The starting design was an 85-residue helical minibinder directed at the bacterial ribonuclease VapC.

Target sequence: MGFLIDTCIWVDVERGVLAPADVARFTGNDAVYISPVTIAELKFGADNALDPNIRQRRQAALFRLKRKPVLRIDETTGEIFGSLAAQMKALGLQHRHRVQDLWIASQAIQHNLTLLTYNEKDFIDIPGLSLKVINNVSEK

Starting binder sequence: SREELRRIYDEVLRILQELAAIAEEEDRAFLERLINLFKAMAKVLGGTKDVHKFAFMSYLFYSEDDPDPDKKPYKEELRRILKGL

All structures and outcomes were computed rather than measured, with each mutation judged from the predicted interface.

Binder helices 2 and 3 lay against the target. On helix 2, Asn36, Leu37, Ala40, Met41, Val44 and Leu45 covered the target's helical stretch from Pro36 to Phe44. On helix 3, Asp50 met the target loop at Ile73 and Asp74, while Phe54, Met57 and Ser58 gathered around target Trp103. Further along, binder Phe61 sat against target Phe81, Ala85 and their neighbours.

## Round 1

With D50N, the binder was predicted to hold the target less firmly. Binder Asp50 had rested against target Ile73 and Asp74, but the asparagine variant could not be placed reliably. Since the two side chains are similar in size, the negative charge probably mattered. The starting design remained the baseline.

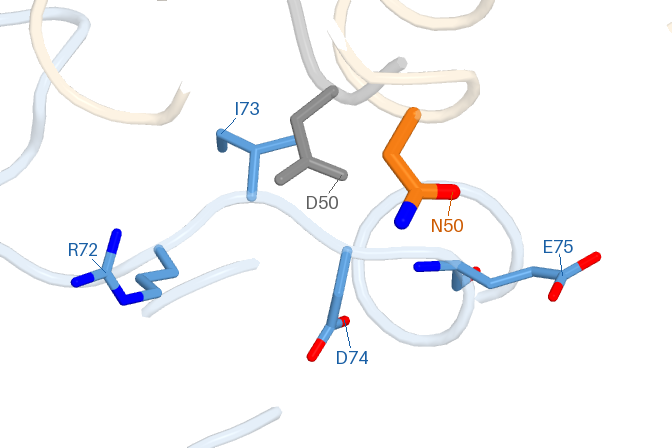
Binder mutation D50N near target Arg72, Ile73, Asp74 and Glu75, with the old side chain gray, the new one orange and target residues blue. These views use one predicted model apiece and draw its polar contacts as dashes; the description keeps to bonds found in a majority of the models.

## Round 2

With A40K in place, the binder underperformed the baseline in the prediction, and the mutation was dropped. Binder Ala40 had fitted against target Ala40 and Lys43, whereas the variant gave no trustworthy arrangement. A long lysine may have been too large for this close approach of helices, and may also have repelled target Lys43.

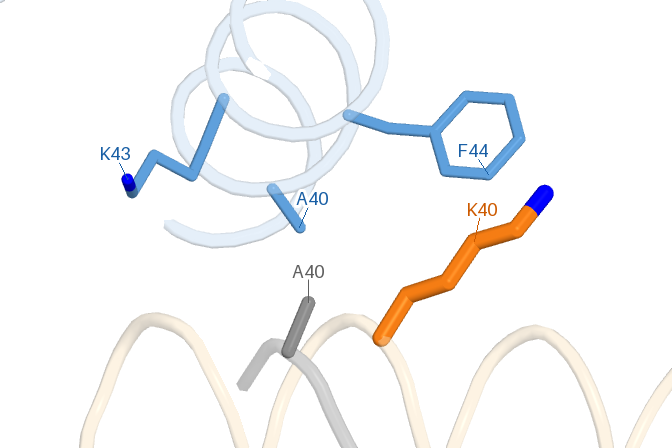
Binder mutation A40K beside target Ala40, Lys43 and Phe44.

## Round 3

With R33K introduced, the computed affinity held roughly steady. On helix 2, binder Arg33 had only grazed target Glu41, Phe44 and Gln100, and lysine brushed Gln100 alone. Exchanging positive side chains at such a light contact apparently cost little. The baseline was unchanged.

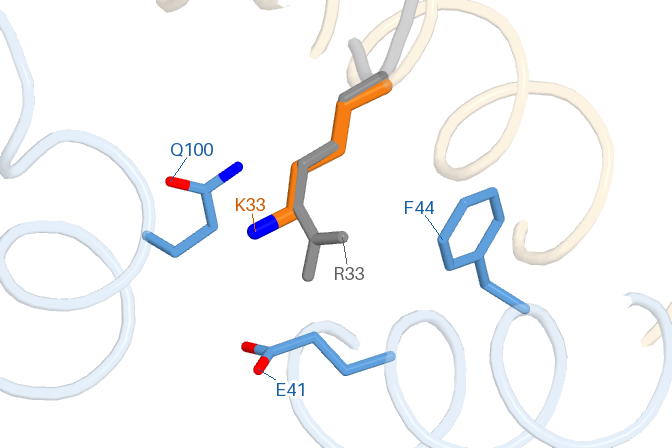
Binder mutation R33K near target Glu41, Phe44 and Gln100.

## Round 4

Once K53R and F61V were made, the binder was predicted to bind far more tightly, and this variant became the baseline. Both positions lay on helix 3. Binder Lys53 had scarcely reached target Glu75 and Trp103, whereas arginine lay along target Ile73, Asp74 and Glu75 and hydrogen-bonded to the Ile73 backbone. Binder Val61 kept the phenylalanine's contacts with target Phe81 and Ala85 but gave up His95, Val99 and Leu102.

Elsewhere, helix 2 gained contacts with target Val37, Lys43 and Phe44, while binder Asp50 and Glu64 lost their packing against target Asp74 and Lys89, respectively. Arginine's broad, hydrogen-bonding tip may have secured the acidic loop, and the smaller valine may have let the binder settle, but neither mutation was tested alone.

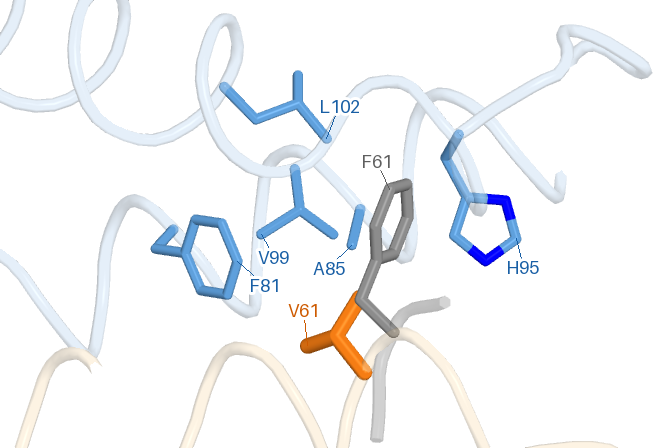
Binder mutation F61V among target Phe81, Ala85, His95, Val99 and Leu102.

## Round 5

Variant F56I had a higher predicted affinity than the baseline and was carried forward along with K53R and F61V. Neither phenylalanine nor isoleucine at this helix 3 position made a lasting contact with the target, so direct contacts did not explain the gain. An effect on the binder's own packing was one possibility.

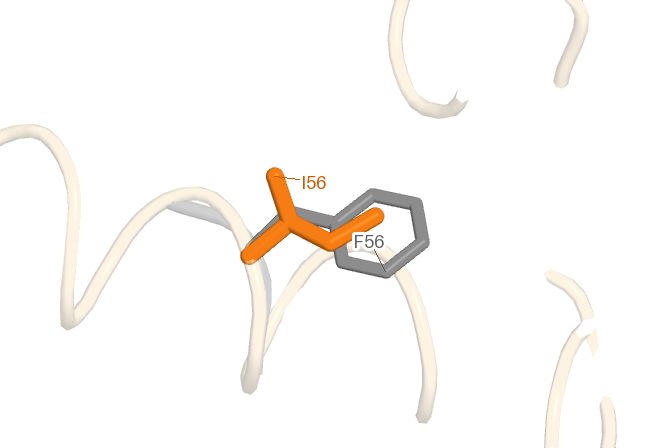
Binder mutation F56I, with no target residue close enough to be drawn.

## Round 6

The A40Y/V44D variant's modelled affinity appeared far lower than that of the baseline, which was retained. Binder Tyr40 kept the alanine's neighbours and also reached target Asp47, while binder Lys43 lost its salt bridge to that residue. Binder Val44 had nestled against target Ile39, Lys43 and Lys66, but aspartate offered only a salt bridge to Lys66. Crowding by the ring, loss of nonpolar contact, or both could have been responsible.

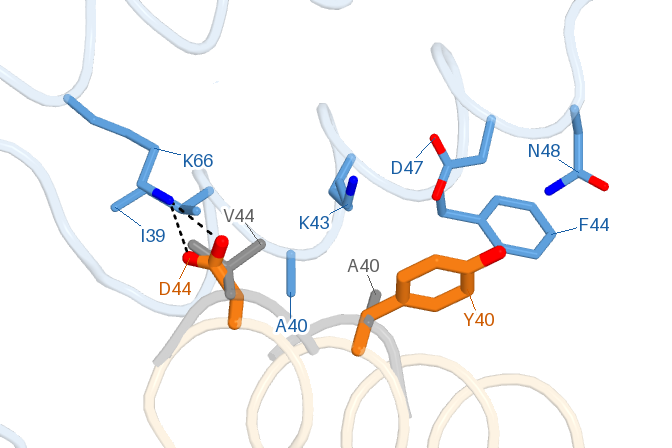
Binder mutations A40Y and V44D facing target Ile39, Ala40, Lys43, Phe44, Asp47 and Lys66.

## Round 7

With V44L and M57L, the binder was predicted to hold the target far less firmly, and neither was kept. Binder Leu44 touched only target Ile39, and binder Leu57 retained target Phe81 and Trp103 but lost Gly78. Binder Ala40 and Met41 also shed contacts. Both mutations preserved hydrophobic character, which suggested a problem of shape, perhaps with the longer side chain at position 44 displacing helix 2.

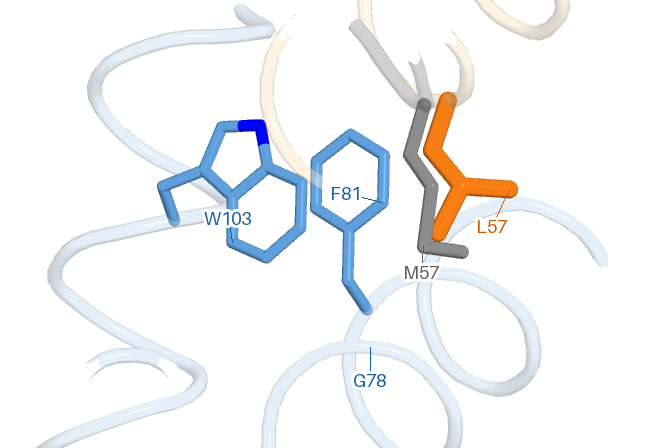
Binder mutation M57L beside target Gly78, Phe81 and Trp103.

## Round 8

With V44D and D65E in place, the binder fell far short of the baseline in the prediction, and both were discarded. Binder Asp44 again paired with target Lys66 at the expense of Ile39 and Lys43. In the binder loop, Glu65 preserved the aspartate's salt bridge to target Lys89. The charge placed at a formerly nonpolar contact was therefore the likelier cause, although it was not isolated.

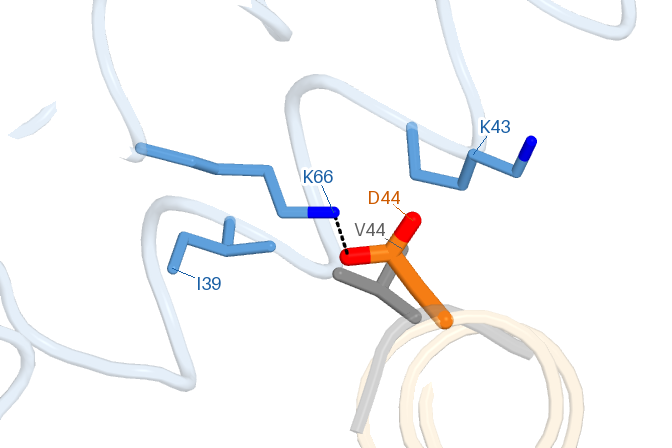
Binder mutation V44D near target Ile39, Lys43 and Lys66.

## Round 9

With M41W and R53H introduced, the computed affinity fell sharply, and the baseline stood. Binder Trp41 kept target Pro36 and Ala40 but traded Val37 for Ile73. Binder His53 merely skimmed target Trp103, forfeiting the arginine's backbone hydrogen bond and its contacts along the target loop. Histidine was plausibly too short, though the bulk of tryptophan may also have contributed.

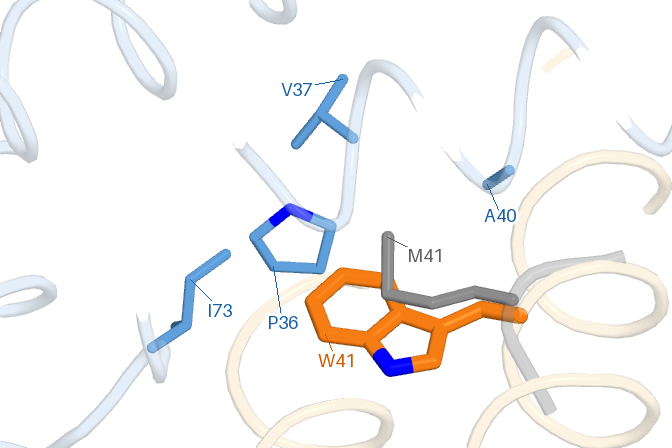
Binder mutation M41W among target Pro36, Val37, Ala40 and Ile73.

## Round 10

Once Y62M was made, the binder was expected to bind about as before. On helix 3, binder Tyr62 had leaned on target Arg96 and hydrogen-bonded to it. Methionine stayed against Arg96, with a backbone hydrogen bond, and added target Phe81 and Val99, while binder Glu26 lost its hold on target His97. These changes may have offset one another, and the baseline kept tyrosine.

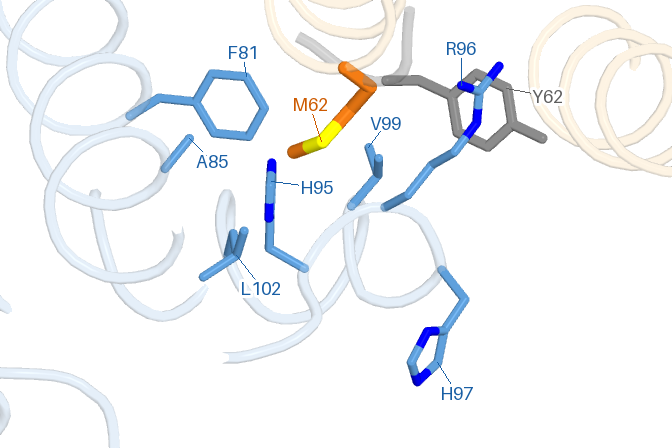
Binder mutation Y62M near target Phe81, Arg96, His97 and Val99.

## Round 11

Variant M41I/E64D had a far lower predicted affinity than the baseline and was set aside. Binder Ile41 still met target Val37 and Ala40 but no longer reached Pro36, whereas binder Asp64 maintained the salt bridge to target Lys89. Binder Ala40 and Lys43 both lost contact with target Lys43. This suggested, without proving, that flexible methionine fitted the target helix better than branched isoleucine.

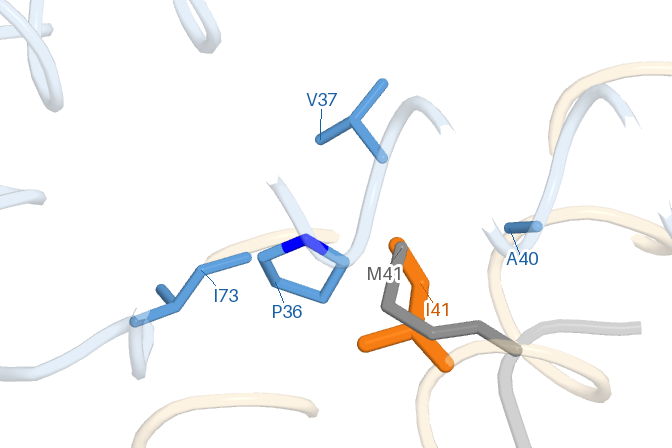
Binder mutation M41I beside target Pro36, Val37, Ala40 and Ile73.

## Round 12

The V44Q/D50Y variant's computed affinity appeared far lower than that of the baseline, so neither mutation was retained. Binder Gln44 kept target Ile39 and Lys66 but lost Lys43. In the baseline, binder Asp50 formed a salt bridge with target Arg72 and a hydrogen bond to the Ile73 backbone; tyrosine lay along that loop with neither interaction. Either mutation could have accounted for the decline.

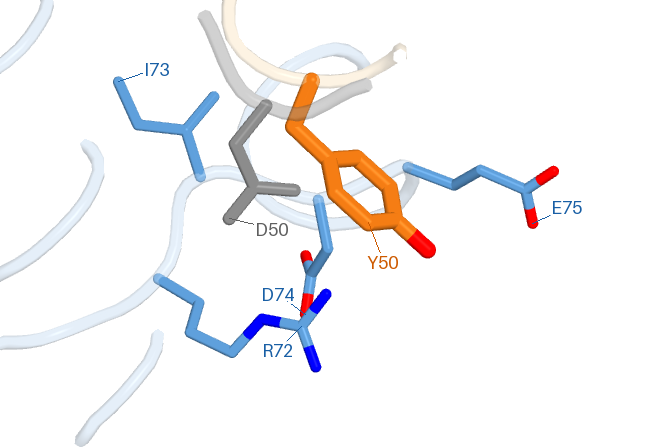
Binder mutation D50Y near target Arg72, Ile73, Asp74 and Glu75.

## Round 13

With Q17K and M57A, the binder was predicted to hold the target about as firmly, leaving the baseline unchanged. Position 17, on binder helix 1, made no persistent target contact before or after. Binder Ala57 lost target Gly78 but still touched Phe81 and Trp103. A long side chain there thus seemed dispensable, which pointed towards V44L as the greater liability in round 7.

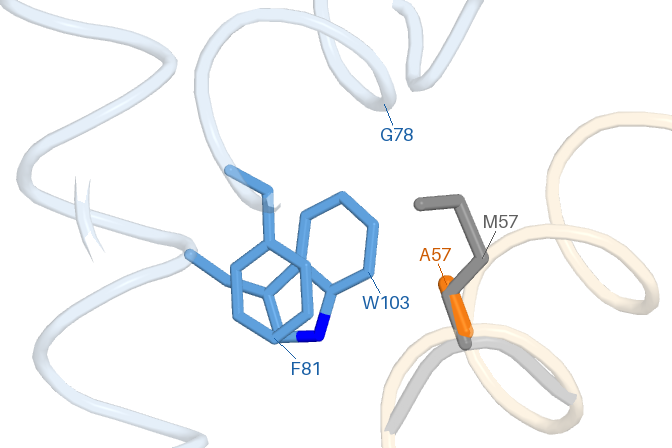
Binder mutation M57A beside target Gly78, Phe81 and Trp103.

## Round 14

With D50F and D65T in place, the binder greatly underperformed the baseline in the prediction, and both were dropped. The complex was too uncertain for new contacts to be assigned. Phenylalanine lacks the carboxylate with which binder Asp50 had engaged target Arg72 and Ile73, and neutral threonine cannot replace the salt bridge from binder Asp65 to target Lys89. Both losses may have mattered.

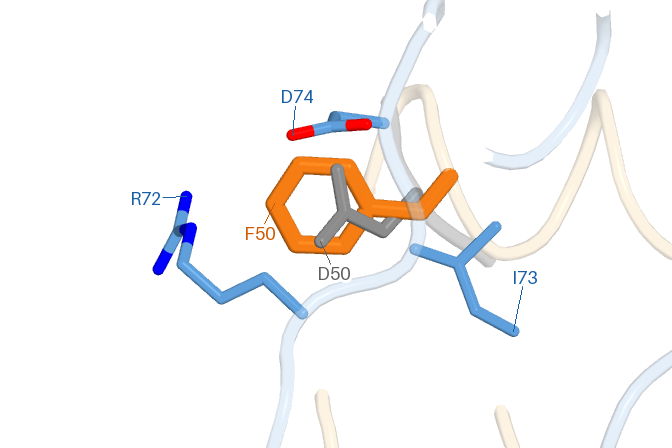
Binder mutation D50F near target Arg72, Ile73 and Asp74.

## Round 15

With K43D and T48N introduced, the modelled affinity stayed about level, and the pair was not carried forward. Binder Lys43 had formed a salt bridge with target Asp47. Aspartate paired with target Lys43 instead, although it sat near the like charge of Asp47, so one ion pair may have replaced the other. Binder loop position 48 had no stable target contact in either form.

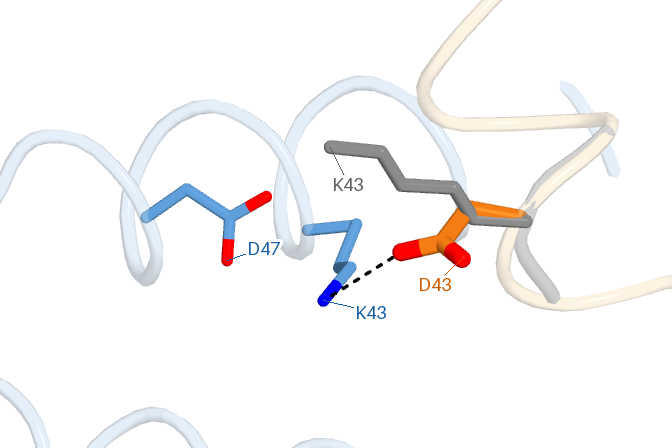
Binder mutation K43D facing target Lys43 and Asp47.

## Round 16

Once D50E and E64F were made, the binder was expected to bind more loosely, and the baseline was kept. Binder Glu50 preserved the salt bridge to target Arg72, but both it and binder Arg53 lacked the earlier hydrogen bonds to the target Ile73 backbone. Binder Phe64 touched target Lys89 without the glutamate's charge pairing. The longer acid may have disturbed the fit at the loop, though the two effects could not be separated.

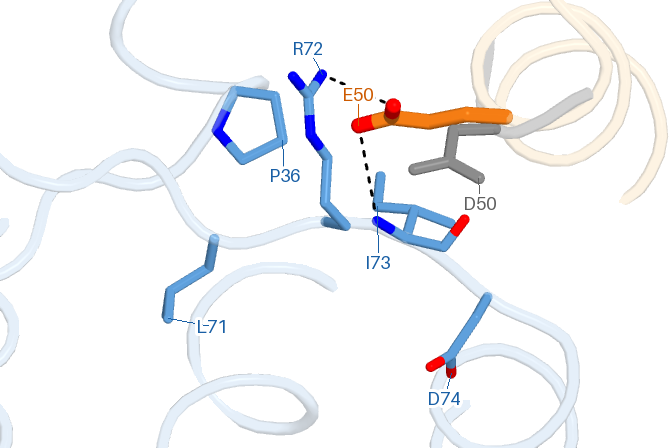
Binder mutation D50E near target Pro36, Leu71, Arg72, Ile73 and Asp74.

## Round 17

Variant N36F/A40D had a far lower predicted affinity than the baseline and was rejected. Binder Phe36 kept the asparagine's contact with target Phe44 and added Lys43, while binder Asp40 lost target Phe44. Binder Met41 parted from target Val37, and binder Lys43 from target Lys43 and Asp47. As in rounds 2 and 6, position 40 may have had little room beyond alanine, although N36F could have shared responsibility.

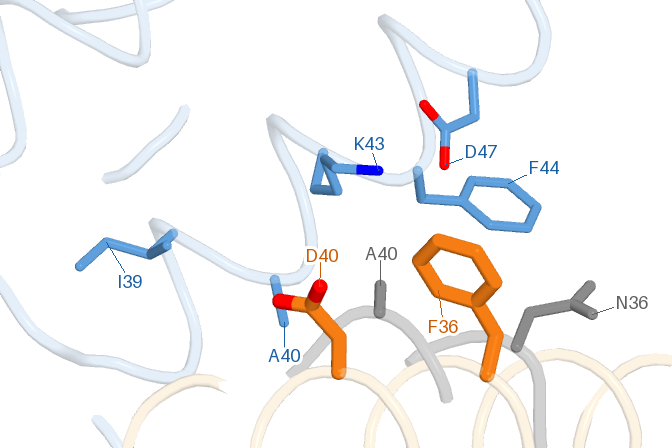
Binder mutations A40D and N36F beside target Ile39, Ala40, Lys43, Phe44 and Asp47.

## Final design and target preferences

The best design overall was the round 5 variant, which carried K53R, F56I and F61V and was predicted to bind far better than the starting design.

Final binder sequence: SREELRRIYDEVLRILQELAAIAEEEDRAFLERLINLFKAMAKVLGGTKDVHRFAIMSYLVYSEDDPDPDKKPYKEELRRILKGL

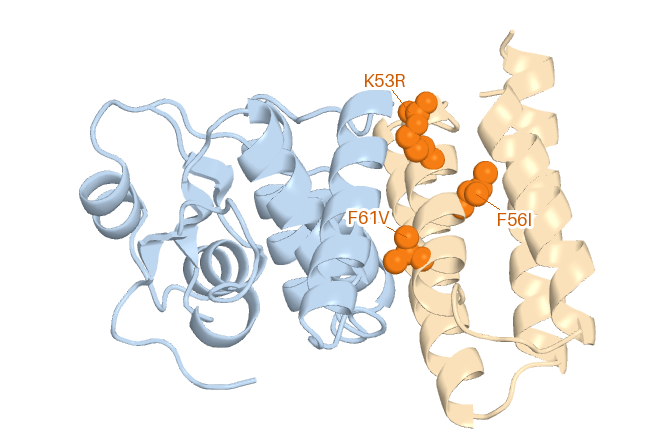
The whole final complex, with the target pale blue, the binder pale orange and the side chains that differ from the start shown as orange spheres.

Against the target helix from Pro36 to Phe44, the predictions favored a closely fitted nonpolar face on the binder: small Ala40, flexible Met41 and compact Val44. At the target loop from Arg72 to Glu75, they favored binder Asp50 and Arg53, a short acid and a long base that both hydrogen-bonded to the target backbone. The best design also placed binder Phe54, Met57 and Ser58 around target Trp103, a modest hydrophobic residue at binder position 61, isoleucine at the noncontacting position 56, and acidic residues opposite target Lys89 and Arg96. Binder positions 33, 43, 57 and 62 tolerated some change.

Because many mutations were paired, individual preferences remained inferences. Within that limit, the predictions favored avoiding bulk or charge at binder position 40, branched or aromatic replacements at 41, larger or polar residues at 44, and any change at 50 or 53 that sacrificed the hydrogen bonds to the target loop.